Mutating a minibinder against a bacteriophage protein

The target is a bacteriophage protein: MIPASEARELAGPTIRERVEALEPLIRAAAEKKQRQIILHDWWANVGYEGGAAWKEAEKILKEFGYTLEFFYEERQFVDMYAIVRW

The starting binder is: SREARANALFQTLLKLLNALKAAAARARTVRQAETLIGENKSIISFLEGLVADPDIPEAEKKFYRLFIRAFEKTVEYLEREKEKAKAAGIDGNQ

Computed backbone of the complex, before any changes:
Amino acid sequence: MIPASEARELAGPTIRERVEALEPLIRAAAEKKQRQIILHDWWANVGYEGGAAWKEAEKILKEFGYTLEFFYEERQFVDMYAIVRW
Amino acid sequence: SREARANALFQTLLKLLNALKAAAARARTVRQAETLIGENKSIISFLEGLVADPDIPEAEKKFYRLFIRAFEKTVEYLEREKEKAKAAGIDGNQ
């Protein structure tokens, strides 16, 4: 039987831990008097919009007063990103 | 779990998309463009297989279709760059 610590390591970070990893970015943006951050890569850490992981991330962010939205933009290339606002 | 597998795939797809977009923006020769077109189309074929799979939920397929469109836009850009390179005579010597 593997130790619980090993099982947790194999499972990787929780959704809460992945959301809380945004704090340095939020703090830096707030210090520049901004009210949002734009996340080109991070959103995939919580899966796809409307999935259970995404909904959990949304709920956690809302507990702290933030909104989370998914955006899809089609120009010369397609960009997919999330915006966390306060 | 199915959702964990889908999330890992989305992370991989996003990394691939961003890498191929960056490479496409740097392509200058017919050969460079053709190589990248092939790579994007291979990924599109893989994703089309996922969209066609009846065991995959529609919520998941929504995002595979968004990725298909994203790789298609990269191909469209590369086709235009390939035609420009042909017109300029930049075929790509090794």
């Amino acid at each position: 039987m593997i130790p619980a610590s090993e099982a947790r390591e194999l499972a990787g970070p929780t959704i809460r831990e992945r959301v809380e990893a945004l704090e340095p970015l939020i703090r830096a943006a707030a210090e520049k008097k901004q009210r949002q951050i734009i996340l080109h890569d991070w959103w995939a850490n919580v899966g796809y919009e409307g999935g259970a992981a995404w909904k959990e991330a949304e709920k956690i962010l809302k507990e702290f007063g933030y909104t989370l939205e998914f955006f899809y933009e089609e120009r010369q290339f397609v960009d997919m990103y999330a915006i966390v606002r306060w | 779990s199915r959702e964990a597998r889908a999330n890992a795939l989305f992370q991989t797809l996003l990394k691939l998309l961003n890498a191929l977009k960056a490479a496409a923006a740097r392509a200058r020769t017919v050969r460079q463009a053709e190589t990248l077109i092939g790579e994007n189309k291979s990924i599109i074929s893989f994703l089309e297989g996922l969209v066609a799979d009846p065991d995959i939920p529609e919520a998941e397929k929504k995002f595979y279709r968004l990725f298909i469109r994203a790789f298609e836009k990269t191909v469209e850009y590369l086709e235009r760059e390939k035609e420009k390179a042909k017109a300029a005579g930049i075929d790509g010597n090794q």

All structures and binding outcomes here are computed predictions, not measurements.

For p.Tyr77Phe in the binder, predicted binding is steady. Either ring rests against target Gln76 and Phe77, so the hydroxyl seems dispensable. The start remains the best design so far.

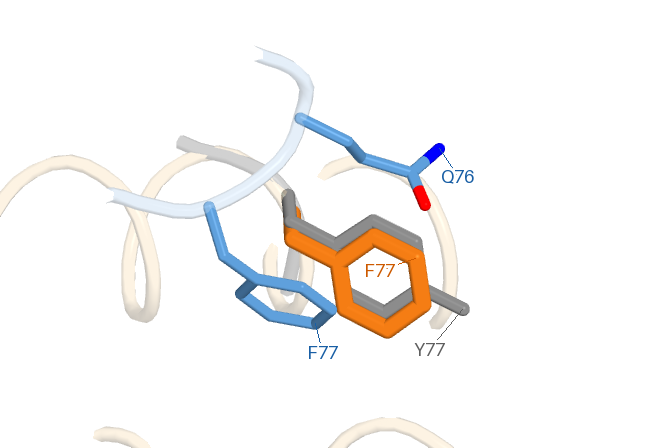
The p.Tyr77Phe site, with the old side chain gray, the new one orange, and target Gln76 and Phe77 blue. In every panel, a dashed line is a polar contact in that particular model; a bond that most other predictions lack is treated as absent in the text.

The interface after p.Asn7Gln, p.Asn18Lys and p.Phe63Tyr is predicted to be about as stable as before. Binder Gln7 trades target Gly47 for Val46 and Arg18, Lys18 forms a salt bridge with target Asp41, and Tyr63 hydrogen-bonds to target Glu49. These polar links may only repay the cost of displacing water, and the mutations are not kept.

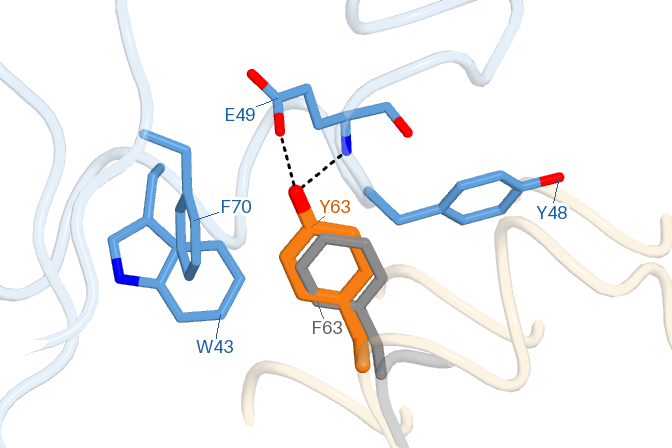
The p.Phe63Tyr site with target Trp43, Tyr48, Glu49 and Phe70.

In silico, the p.Asn18His candidate's affinity is on par with the best design so far. Histidine reproduces the hydrogen bond to target Asp41, and the binder keeps Asn18.

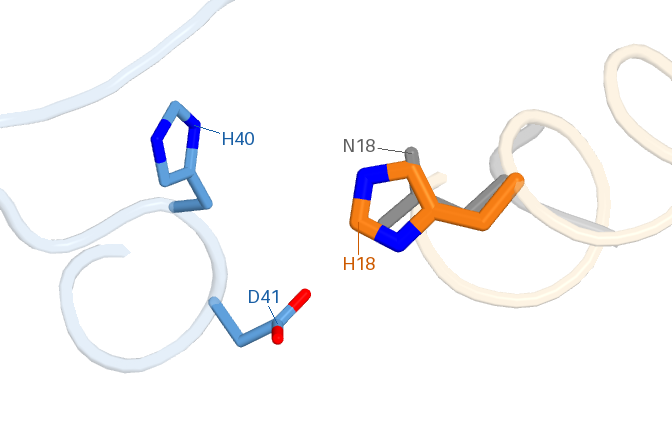
The p.Asn18His site with target His40 and Asp41.

Together, p.Ala59Glu, p.Arg69Ser and p.Lys73Glu leave the binder's predicted hold far looser, and are dropped. Binder Arg69 and Lys73 normally meet target Glu74, the arginine through a salt bridge. Removing positive charges and adding negative ones could repel that glutamate, but this candidate cannot be placed reliably, so its contacts are unknown.

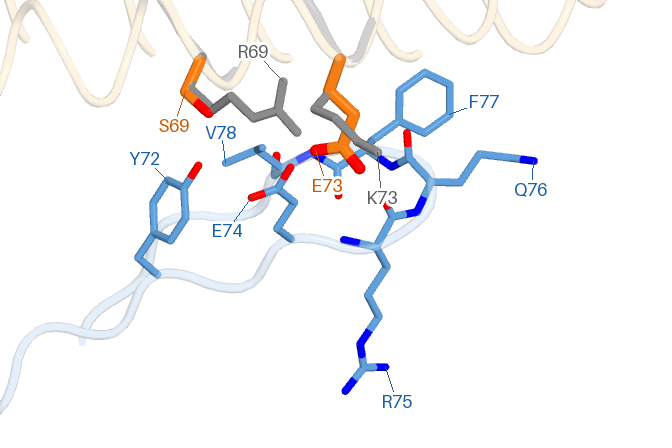
Mutations p.Lys73Glu and p.Arg69Ser, overlaid on the earlier design's pose, with target Tyr72, Glu74 and Arg75.

Probably, p.Asn18Arg, p.Lys21Trp and p.Lys73His leave modelled binding just as tight. Binder Trp21 gives up lysine's salt bridge to target Asp79 but lies against target Gln76 and Phe77. Binder Arg18 pairs with target Asp41, and His73 retains a hydrogen bond to the target's Arg75 backbone. Gains may offset losses, and nothing is carried forward.

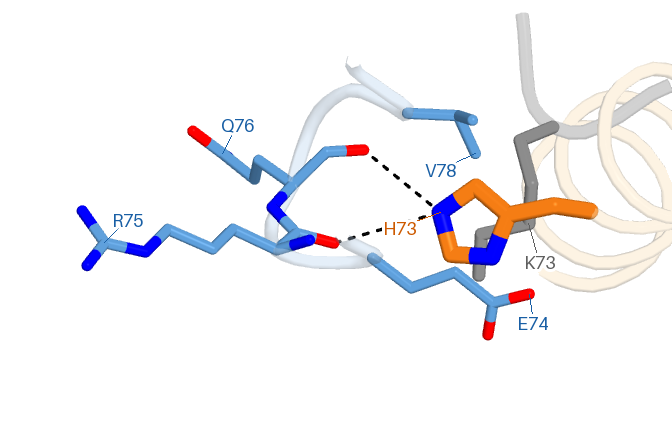
The p.Lys73His site with target Glu74, Arg75, Gln76 and Val78.

The predicted consequence of p.Leu17Tyr, p.Leu66Asn and p.Tyr77Asn is preserved binding. Binder Tyr17 takes over Lys21's hydrogen bond to the target's Val78 backbone, and Asn77 hydrogen-bonds to target Gln76. Binder Asn66, though polar, meets target Tyr72 and Met80 as leucine does, suggesting a tolerant position. The start still stands.

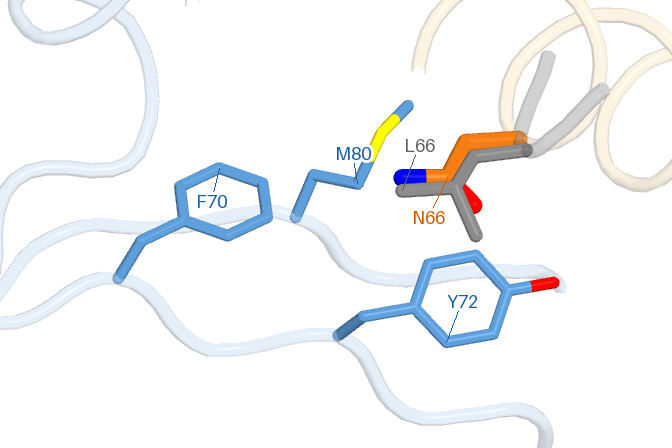
The p.Leu66Asn site with target Phe70, Tyr72 and Met80.

For p.Gln11Leu, p.Phe63Tyr and p.Leu66Trp, computed binding is steady. Binder Leu11 stays on target Ala44, Tyr63 adds target Trp43, and Trp66 extends to target Phe70. The extra aromatic contact brings no evident net benefit, and the candidate is set aside.

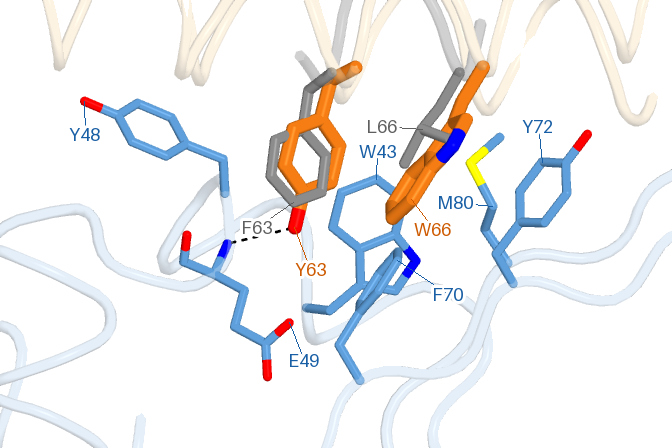
Mutations p.Phe63Tyr and p.Leu66Trp with target Trp43, Tyr48, Phe70 and Tyr72.

The modelled interface after p.Glu3Gln, p.Leu66Met and p.Ala70Trp is plausibly less stable, so these are dropped. Binder Gln3 loses glutamate's hydrogen bond to the target's Ala53 backbone, while Met66 adds target Phe70. Binder Trp70 puts a bulky ring where alanine already touches target Val78. Crowding or the lost bond could be responsible.

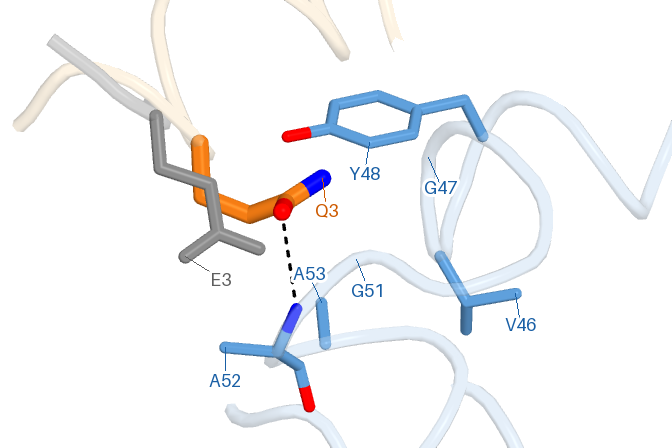
The p.Glu3Gln site with target Tyr48, Ala52 and Ala53.

In silico, the p.Phe10Ile candidate's affinity improves on the start, making it the best design so far. Phenylalanine lies against target Gly47 and Tyr48, whereas isoleucine meets target Trp43 and Tyr48. Nearby, binder Glu3 and Asn7 also gain contact with target Tyr48. The compact, branched side chain may fit these rings better and let its helix settle.

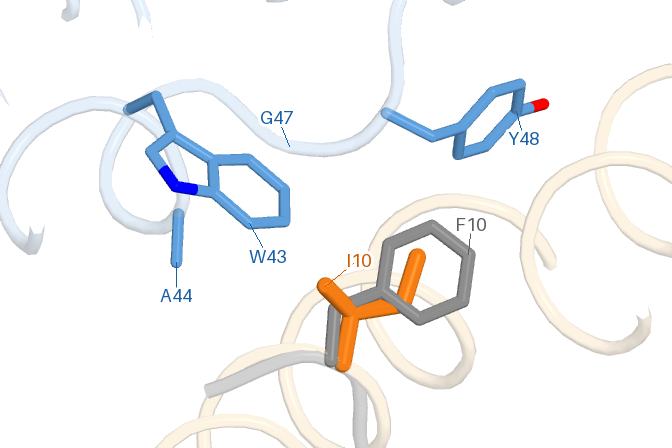
The p.Phe10Ile site with target Trp43, Ala44, Gly47 and Tyr48.

Adding p.Leu14Val, p.Lys21Gly and p.Leu66Thr leaves the predicted hold far looser, and none is kept. Binder Val14 no longer reaches target Asp41, Gly21 forfeits lysine's links to target Phe77, Val78 and Asp79, and Thr66 trades target Phe70 for Met80. Shrinking all three side chains probably leaves the interface underfilled.

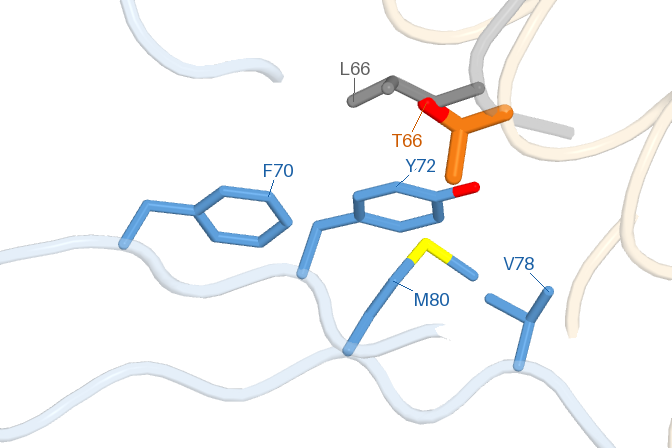
The p.Leu66Thr site with target Phe70, Tyr72, Val78 and Met80.

Probably, p.Asn7Met, p.Phe63Met and p.Phe67Leu make modelled binding tighter, and they join Ile10 in the best design so far. Binder Met7 gives up a hydrogen bond to the target backbone but spreads across target Ile15, Val46, Gly47 and Ala53. Binder Met63 keeps target Trp43, Tyr48 and Phe70, while Leu67 keeps target Met80 and loses Trp43. Aliphatic chains may adapt better than rings here, though no single mutation can take the credit.

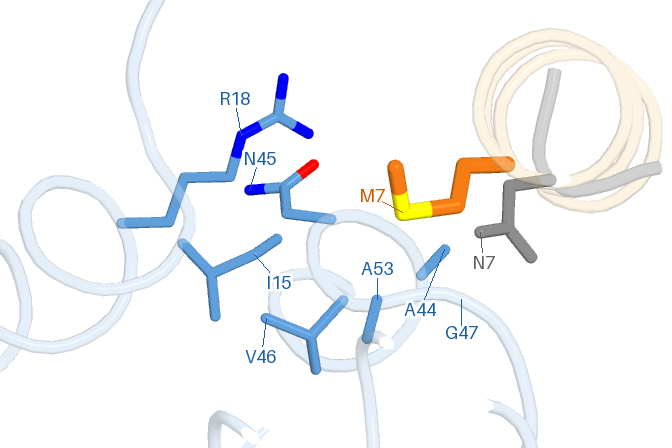
The p.Asn7Met site with target Ile15, Val46, Gly47 and Ala53.

The predicted consequence of p.Glu3Asp, p.Ile10Gln and p.Leu14Ala is greatly weakened binding, so they are discarded. The shorter binder Asp3 loses hydrogen bonds to target Tyr48, Ala52 and Ala53. Binder Gln10 exchanges packing against target Trp43 and Tyr48 for a backbone hydrogen bond, and Ala14 loses target Asp41. Reduced reach and poorer hydrophobic cover could both contribute.

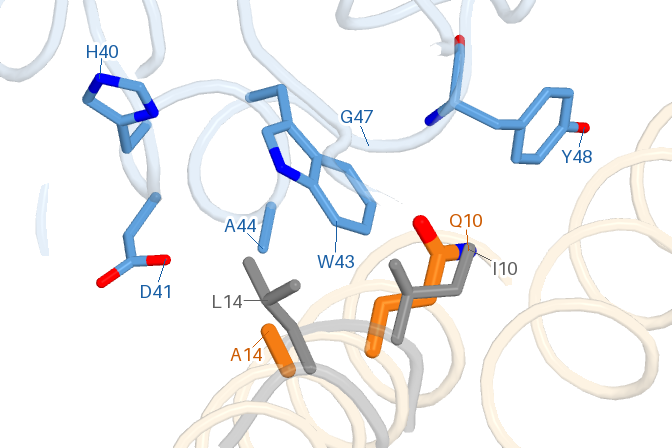
Mutations p.Ile10Gln and p.Leu14Ala with target Asp41, Trp43 and Tyr48.

For p.Met7Ala, p.Leu67Phe and p.Arg69Lys, predicted binding is steady, and the best design so far is unchanged. Binder Ala7 only grazes the target, Phe67 regains target Trp43, and Lys69 loses the salt bridge to target Glu74. Unless other contacts compensate, neither that bridge nor methionine's broad reach seems essential.

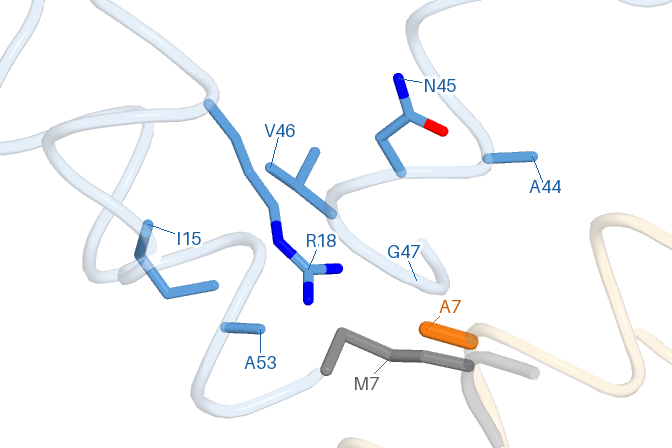
The p.Met7Ala site with target Ala44, Asn45 and Gly47.

The modelled interface after p.Met7Ile, p.Glu39Ile and p.Ala88Gly is plausibly more stable, and all three are carried forward. Of methionine's partners, binder Ile7 retains only target Gly47, and binder positions 39 and 88 have no lasting target contact before or after. Binder Ser1 gains a hydrogen bond to target Glu9, and Glu3 settles against target Tyr48 and Gly51. The mutated residues' own contacts do not explain the gain.

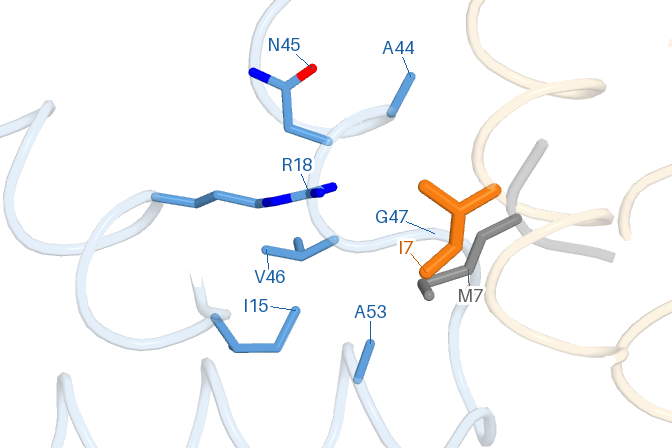
The p.Met7Ile site with target Ile15, Val46, Gly47 and Ala53.

In silico, affinity with p.Asn18His, p.Glu60Asp and p.Thr74Val declines sharply relative to the best design so far, which stays. Binder His18 still bonds to target Asp41, Asp60 adds a hydrogen bond to target Tyr48, and Val74 remains on target Phe77. Binder Glu3 and Gln11 lose some packing, but the contacts hardly explain so large a drop. His18 is tolerated alone in the starting design, which casts suspicion on the other two mutations.

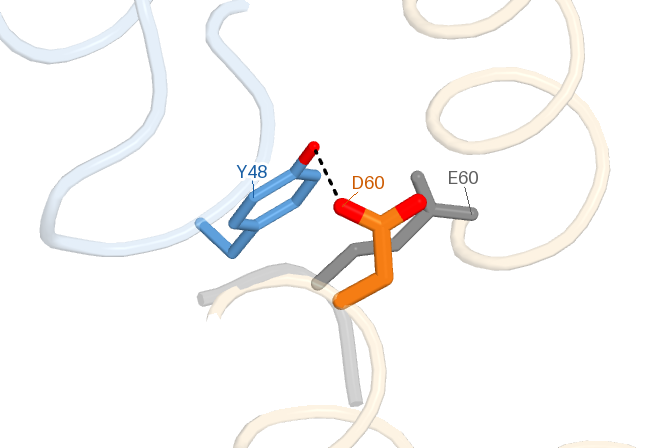
The p.Glu60Asp site with target Tyr48.

Together, p.Ile39Glu, p.Gly88Ala and p.Gly92Asp leave the predicted hold about as it was, and are not adopted. None of these binder positions consistently touches the target. Since restoring Glu39 and Ala88 has no evident cost, Ile7 is the likeliest source of the earlier gain, although the added Asp92 makes the comparison imperfect.

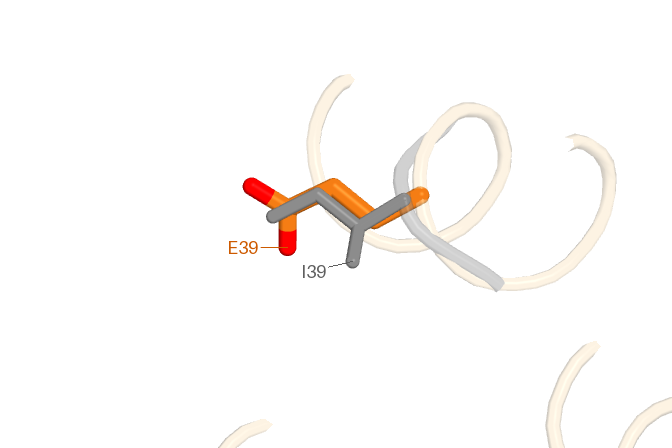
The p.Ile39Glu site, with no target residue near enough to draw.

Probably, p.Leu14Trp, p.Leu66Ile and p.Ala70Phe make modelled binding far less tight, and they are rejected. Binder Trp14 and Phe70 both extend to target Asp79 and Met80, and Ile66 also reaches target Met80. Meanwhile, binder Asn18 loses its bond to target Asp41, and Lys21 slips off target Phe77. The added bulk may overfill this region and displace neighbors.

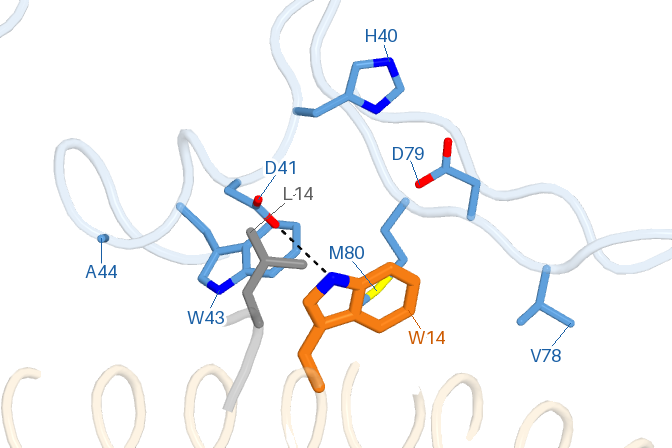
The p.Leu14Trp site with target Asp41, Trp43, Asp79 and Met80.

The best design overall carries p.Asn7Ile, p.Phe10Ile, p.Glu39Ile, p.Phe63Met, p.Phe67Leu and p.Ala88Gly. It is predicted to bind far better than the start, with a confidently modelled interface.

Its sequence is: SREARAIALIQTLLKLLNALKAAAARARTVRQAETLIGINKSIISFLEGLVADPDIPEAEKKMYRLLIRAFEKTVEYLEREKEKAKAGGIDGNQ

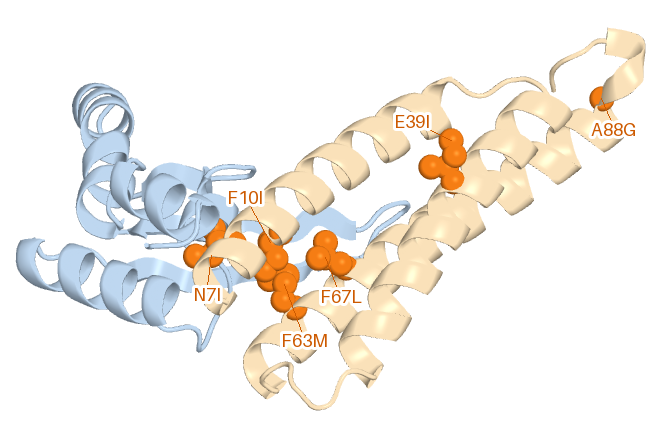
The final complex, with the target pale blue, the binder pale orange and side chains that differ from the start as orange spheres.

The predictions favor medium-sized hydrophobic side chains against target Trp43, Gly47, Tyr48 and Met80. Binder Ile10 has the clearest support. Ile7, Met63 and Leu67 come from combined gains, and phenylalanine also seems acceptable at position 67. Binder Leu14 and the small Ala70 look worth keeping, since every candidate that shrinks or enlarges the former, or puts a ring at the latter, fares worse, though always alongside other mutations.

Around this core, the predictions favor retaining binder Glu3 to reach the target backbone at Ala52 and Ala53, a hydrogen-bond donor at position 18 for target Asp41, and a substantial side chain at position 21 beside target Phe77. Binder positions 66 and 77 appear permissive. On the evidence of grouped mutations, the predictions disfavor a polar residue at binder position 10, changing binder Glu60 and Thr74 together, and placing negative charge opposite target Glu74.